# Side-chain requirements for a minibinder against UPF0102 protein A3G90_00850

A phenylalanine ends the chain of the bacterial UPF0102 protein A3G90_00850, and its aromatic ring marked one edge of the binding site examined here. The site also took in a helix bearing both charged and hydrophobic side chains, a neighbouring strand and nearby loops.

Target sequence: MEPSSKKHNNKLIGNYGEEIAANYLKKQGFVILSRNYLQKWGEIDIVARRTDKVHFVEVKTVSYETKELLRSSVSRGTWRPEDNVHPYKIKKLSRAIESWLMQFKYDGEWQIDVLAVKVVTREKFATVKYIPNVIF

Starting minibinder, 72 residues: MRKLTIEEQIVKAVDAFFEAAPKTGFTKEEFSTGLQSYLKKLYRMRRFGIKGKFVITLEVNGKELRVKIELQ

Backbone model:
Amino acid sequence: MEPSSKKHNNKLIGNYGEEIAANYLKKQGFVILSRNYLQKWGEIDIVARRTDKVHFVEVKTVSYETKELLRSSVSRGTWRPEDNVHPYKIKKLSRAIESWLMQFKYDGEWQIDVLAVKVVTREKFATVKYIPNVIF
Amino acid sequence: MRKLTIEEQIVKAVDAFFEAAPKTGFTKEEFSTGLQSYLKKLYRMRRFGIKGKFVITLEVNGKELRVKIELQ
């Protein structure tokens, strides 16, 4: 078994964060329509529906080894997962959303949301911040 | 003259939004609100087969943004 690389570890944390996000949404009454919707020009992490509205959800995941490190990062005002939206990413997301809308011929209401997930890897602990109707 | 793909049109439309939006004094939240409204409007126009040159006018918290676009 090969040891994990830094890139491989980041992918595992992202996958774990996405699983946490999906479970959070289900508990909030969403139905998950799609995960990791991939197109040549962009991707959507989670597509979910609640009542009459489709939500295109971007999952931002950051990990910490311990709760102490998580607490320390908040106190210092360090980078938050929801702060990293760039015009290039908006173009990719917009193309993926258009593709989804066309593929499923969806004419209803929709919005873009962010789920900011902070994971504490040495503990069974994570926090989720749901930021509705936000691209940034 | 070559017709743009839908993907290329989306890229141009987003570029036009980001070129126009800084002149409005929008906050980060207002940019997000305006951009989502803009994308929804563009999708509806394309869905209904609307083509041509337009000025899309968006209003967020009393601030006006005007974006020139072309739908093919």
């Amino acid at each position: 078994m090969e040891p994990s690389s830094k890139k491989h570890n980041n992918k595992l944390i992202g996958n774990y964060g996405e699983e946490i996000a999906a479970n959070y949404l289900k508990k909030q009454g969403f139905v998950i329509l799609s995960r990791n919707y991939l197109q040549k020009w962009g991707e959507i992490d989670i597509v979910a529906r609640r009542t009459d509205k489709v939500h295109f959800v971007e999952v931002k995941t950051v990990s910490y080894e311990t709760k102490e490190l998580l607490r320390s990062s908040v106190s210092r005002g360090t980078w938050r997962p929801e702060d990293n939206v760039h015009p290039y990413k908006i173009k990719k997301l917009s193309r993926a959303i258009e593709s989804w809308l066309m593929q499923f011929k969806y004419d209803g209401e929709w919005q873009i949301d962010v789920l900011a997930v902070k994971v504490v890897t040495r503990e069974k602990f994570a926090t989720v911040k749901y930021i509705p109707n936000v691209i940034f | 003259m070559r017709k743009l793909t839908i993907e290329e049109q989306i890229v141009k439309a987003v570029d036009a939004f980001f070129e126009a939006a800084p002149k409005t004094g929008f906050t980060k939240e207002e940019f997000s609100t305006g951009l989502q409204s803009y994308l929804k409007k563009l999708y509806r126009m394309r869905r209904f087969g609307i083509k041509g040159k337009f000025v899309i006018t968006l209003e967020v918290n009393g601030k006006e943004l005007r974006v020139k676009i072309e739908l093919q």

Every structure described below, and every gain, loss or absence of change in binding, was a computational estimate rather than a measurement.

The starting binder met the target with two helices. Helix 1 lay along the target helix, from P87 to E98. Helix 2 also touched that helix, and reached the target's strand at W110 and I112, its loop at Y106 and D107, and its tail from N133 to F136. Each mutant was made from the best design so far and compared with it.

## The hydrophobic faces of the two binder helices

The first edit, V11A, shortened a valine in helix 1 that had rested against target K91 and R95. The variant was a keeper, predicted to bind better, and the edit was carried forward. The alanine touched target W41 and R95, and its small size may have let helix 1 settle more comfortably against them.

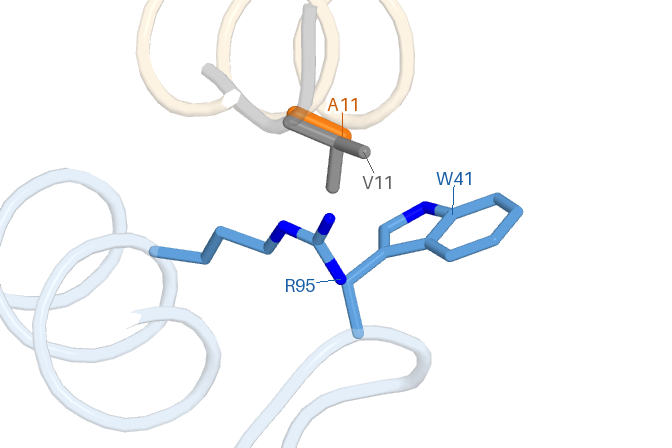
V11A beside target W41 and R95, with the old binder laid onto the new pose, the old side chain in gray, the new one in orange and target residues in blue. Here and below, any dashes link polar atoms that lie close in one sampled model; the text goes by what most predictions agree on, which may be fewer bonds.

L35Y/Y43K changed two residues of helix 2. Binder L35 had touched target F136, while binder Y43 had lain against target L101, M102, K105, Y106 and D107, hydrogen bonding to the last. Carrying both edits, the binder formed a far weaker predicted interaction than the best design so far. It could not be placed reliably on the target. Crowding at position 35 or loss of the ring at position 43 might have been responsible, but this mutant could not separate them.

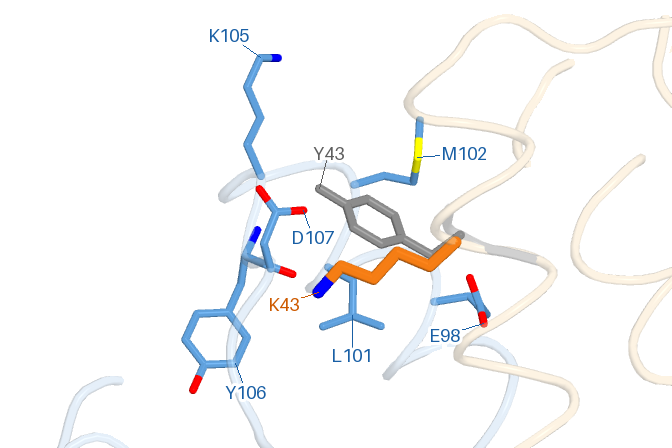
Y43K laid onto the earlier design's pose, near target E98, L101, M102, K105, Y106 and D107.

F18D put an aspartate in place of the helix 1 phenylalanine that had leaned on target I90 and K91. By the prediction, this variant bound much less strongly, and its position on the target was uncertain. A short, charged side chain was presumably a poor substitute for a ring that covered hydrophobic surface.

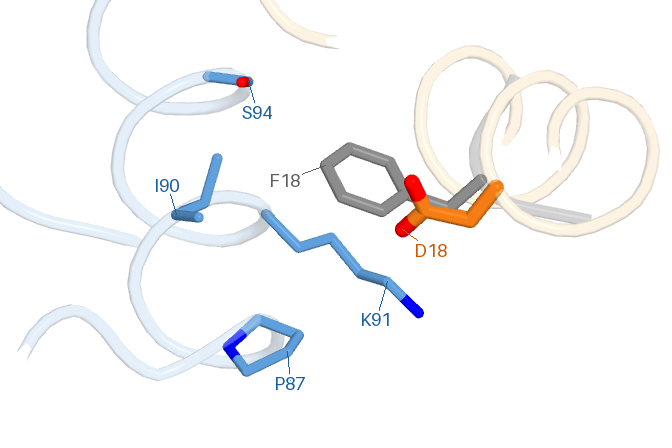
F18D laid onto the earlier design's pose, near target P87, I90, K91 and S94.

I10K introduced a positive charge into helix 1, where isoleucine had met target R95 and E98. The mutant was dropped, as it was computed to bind worse. The lysine found no lasting partner. Binder V14 and F18 gained contacts with target E98 and S94 respectively, but the salt bridge from binder D15 to target K91 gave way to simple packing. Isoleucine probably suited the carbon-rich stems of R95 and E98, whereas lysine may have been repelled by the arginine.

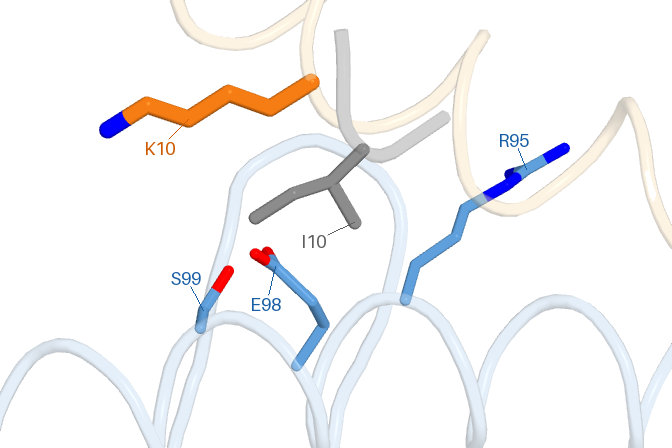
I10K with target R95, E98 and S99.

## The binder strand and the contacts around the target's tail and strand

K53R exchanged one basic residue for another in the binder's first strand, where the lysine had made no persistent contact with the target. The modelled interaction roughly matched that of the best design so far, and the edit was not retained. The arginine did not engage the target either, which likely explained the neutral result. Elsewhere, binder F18 and F31 picked up target V85, and F31 left target F136.

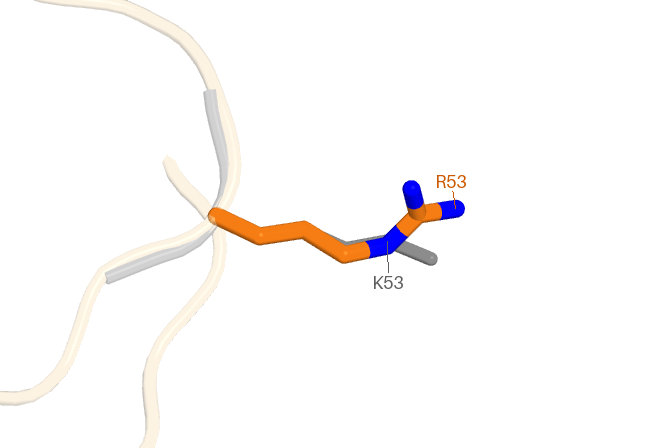
K53R, with the old binder laid onto the new pose and no target residue close enough to be drawn.

L35F enlarged the helix 2 leucine that had touched target F136. This variant was expected to bind much less strongly, and no dependable arrangement of the complex emerged. The space between the proteins seemed to admit leucine but not a rigid aromatic ring. The earlier tyrosine at this position may have met the same difficulty, although the effect of Y43K remained unknown.

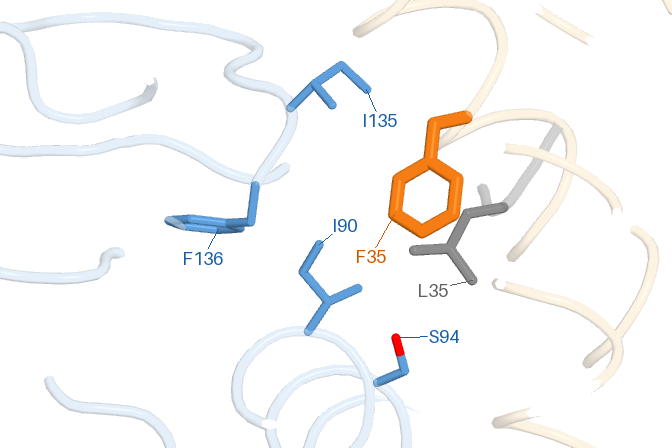
L35F with target I90, S94, I135 and F136.

F18W/Q36T altered both helices, at the phenylalanine next to target I90 and K91 and at a glutamine that had rested on target W110. The pair was discarded, with far worse predicted binding. The binder's placement was too uncertain to reveal new contacts. Tryptophan may have been too bulky, or the short, β-branched threonine may have served poorly in reaching the strand and supporting the helix, but neither edit could be blamed individually.

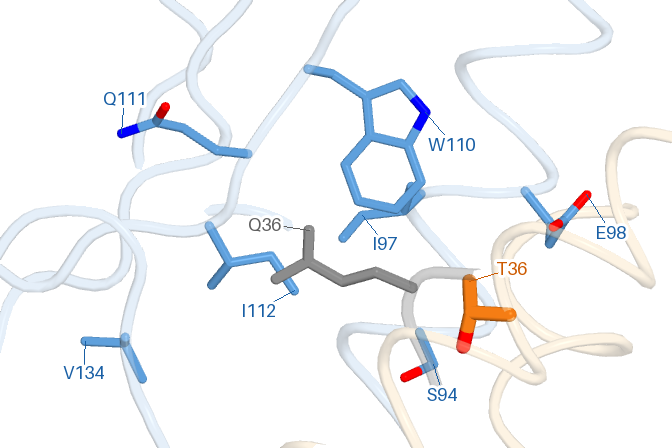
Q36T laid onto the earlier design's pose, among target S94, I97, E98, W110, Q111, I112 and V134.

V14L/K40F replaced a helix 1 valine lying against target K91, S94 and R95, together with a helix 2 lysine that had formed a salt bridge with target E109 and touched W110. With these edits, the computed interaction was far weaker than that of the best design so far. No well-defined complex was obtained, and this mutant alone did not show which enlarged side chain was at fault.

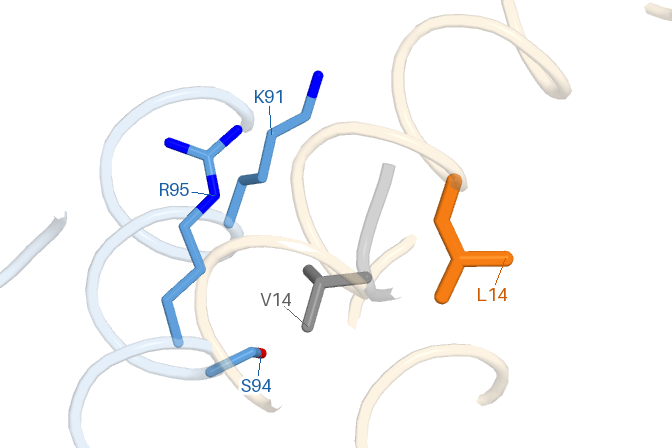
V14L laid onto the earlier design's pose, beside target K91, S94 and R95.

K40F was then made alone, removing the same lysine from beside target E109 and W110. It too was predicted to bind much less strongly, with no trustworthy placement. K40F was thus sufficient for a large loss, leaving the effect of V14L unresolved. Lysine probably fitted because it offered both a flexible carbon chain to the tryptophan and a positive charge to the glutamate.

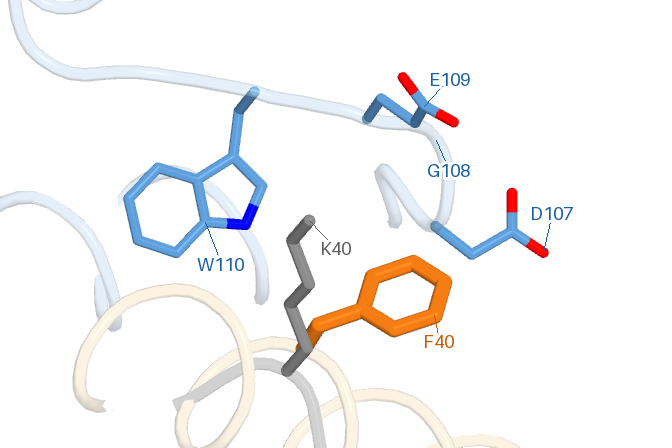
K40F with target D107, G108, E109 and W110.

## Along the charged face of the target helix

D15W removed the helix 1 aspartate that had formed salt bridges with target K91 and R95. The prediction showed no real gain or loss, and the aspartate stayed. The tryptophan lay against target P87 and Y88, and the binder shifted. Binder E7 gained a salt bridge with target R95, binder V14 reached target P87, and binder I10 traded target E98 for K91. These new contacts may have offset the lost charge pairs.

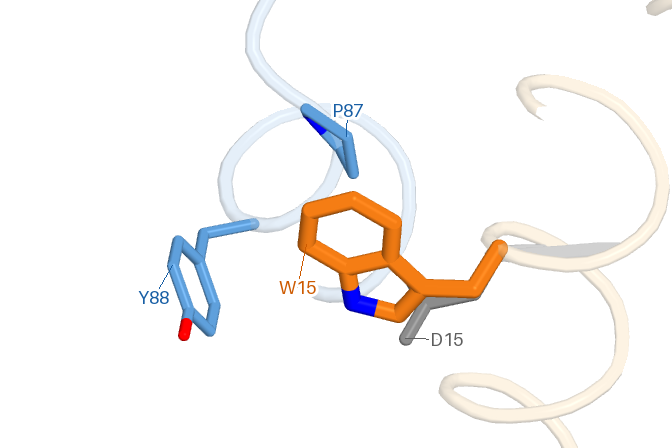
D15W beside target P87 and Y88, with the old binder laid onto the new pose.

V14Q placed a polar amide where valine had contacted target K91, S94 and R95. The resulting binder had a far weaker modelled interaction than the best design so far. The glutamine still touched S94 and R95 and hydrogen bonded to target E98, but no longer met K91. The new bond apparently did not repay the loss of compact hydrophobic packing and the cost of taking an amide out of water.

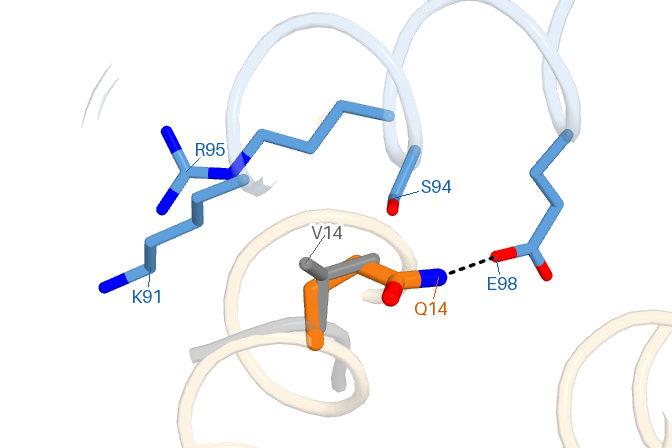
V14Q with target K91, S94, R95 and E98.

E7I substituted isoleucine for a glutamate early in helix 1 that had lain against target W41. The variant was computed to bind much less strongly and could not be positioned with any certainty. The W41 contact alone did not explain this, although the loss of a negative charge near target R95 may have mattered.

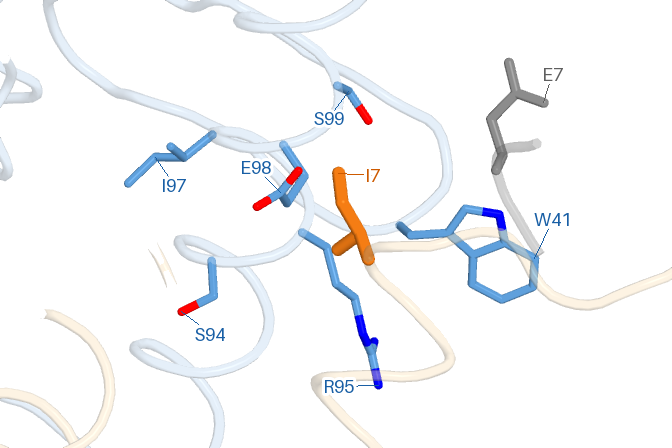
E7I laid onto the earlier design's pose, near target W41, S94, R95, I97, E98 and S99.

A11L enlarged the alanine adopted earlier, which had touched target W41 and R95. This mutant was dropped, its predicted binding being far worse. The leucine contacted only target K91, while binder Q36 gained a hydrogen bond to target N133. Since alanine had outperformed both valine and leucine, bulk here probably prevented a close fit of helix 1.

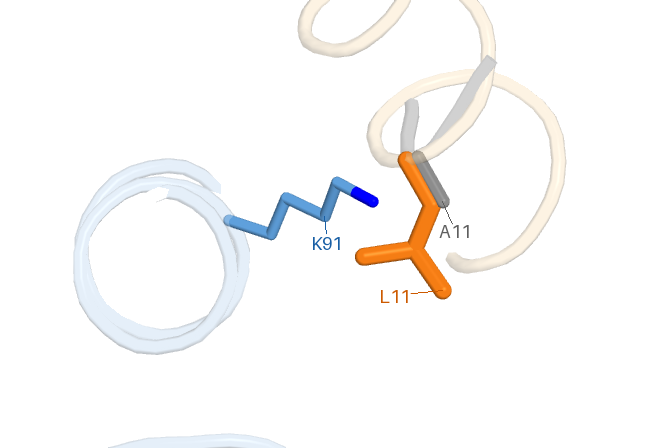
A11L beside target K91, with the old binder laid onto the new pose.

I10Q put a neutral polar residue in place of the isoleucine next to target R95 and E98. Carrying it, the binder was expected to interact far more weakly than the best design so far. The glutamine touched target E98 and S99 and hydrogen bonded to the serine, and binder L42 came against E98. As with I10K, the salt bridge between binder D15 and target K91 disappeared, suggesting that a hydrophobic residue at position 10 helped to align the whole helix.

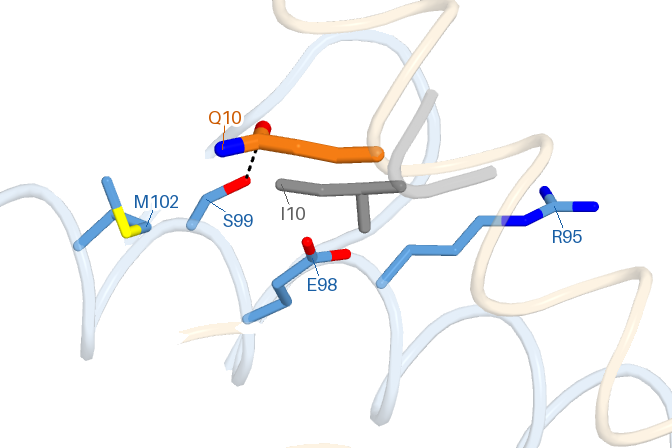
I10Q with target R95, E98, S99 and M102.

L42H changed a helix 2 leucine that had only grazed target E98. The variant was predicted to bind much less strongly, and its bound geometry remained undefined. So marginal a contact did not account for the loss. The leucine may instead have supported the binder's own fold.

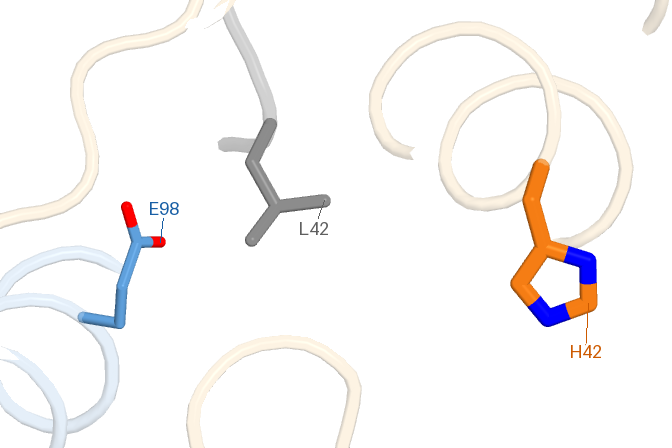
L42H laid onto the earlier design's pose, near target E98.

## Between the target helix and the tail

V14I/S32N combined an edit at the valine facing target K91, S94 and R95 with one in helix 2, where serine had hydrogen bonded to the backbone of target V134 and touched F136. This variant was a keeper, modelled to bind better, and both edits were adopted. The isoleucine lay against target I90 and K91. The asparagine touched target V134 and F136 and hydrogen bonded to the backbone of I135 and F136. Binder Q36 also gained a hydrogen bond to target N133, while binder L39 lost contact with target S94. Isoleucine may have extended the hydrophobic packing, and the amide may have suited the tail's accessible backbone, but neither edit was tested alone.

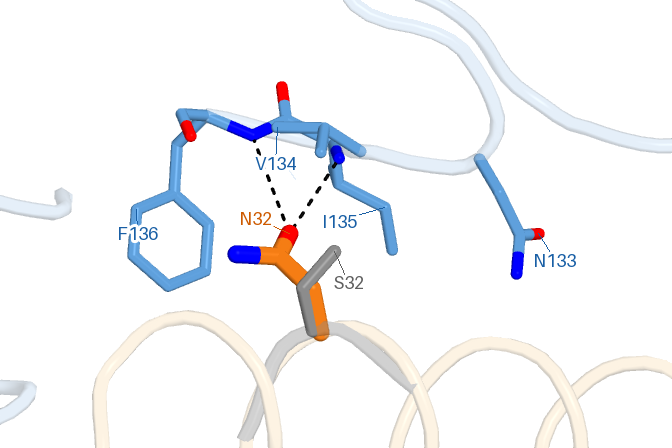
S32N beside target N133, V134, I135 and F136, with the old binder laid onto the new pose.

## The interface as a whole

The best design overall carried V11A/V14I/S32N. It was predicted to bind far better than the starting design, and its interface was modelled with confidence.

Final sequence: MRKLTIEEQIAKAIDAFFEAAPKTGFTKEEFNTGLQSYLKKLYRMRRFGIKGKFVITLEVNGKELRVKIELQ

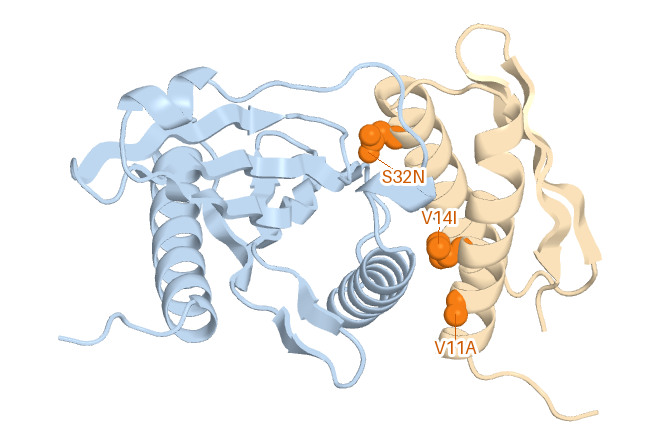
The whole final complex, with the target in pale blue, the binder in pale orange and the side chains that differ from the start as orange spheres.

Against the target helix, the predictions favored a hydrophobic face of carefully matched sizes on binder helix 1. This meant isoleucine at position 10 against target R95 and E98, a small alanine at 11, a branched hydrophobic residue at 14 near target K91, and phenylalanine at 18 over target P87 and I90. Binder E7 and D15 bordered this face and paired with target R95 and K91 respectively, although position 15 also tolerated tryptophan in a shifted pose.

On helix 2, the predictions favored leucine at position 35 against target I90 and I135, lysine at 40 beside target W110, and leucine at 42. The best design also used the amides of N32 and Q36 to hydrogen bond to the backbone of the target's tail and strand, and Y43 to cover target L101 and M102, though these positions were edited only in pairs. Its R46 and R47 formed salt bridges with target E98 and D107 and were never varied.

The predictions disfavored the polar or charged replacements tried at binder positions 10, 14 and 18, added bulk at 11, aromatic rings at 35 and 40, isoleucine at 7 and histidine at 42. Along the target helix, they preferred close hydrophobic packing even where a polar side chain offered a new hydrogen bond.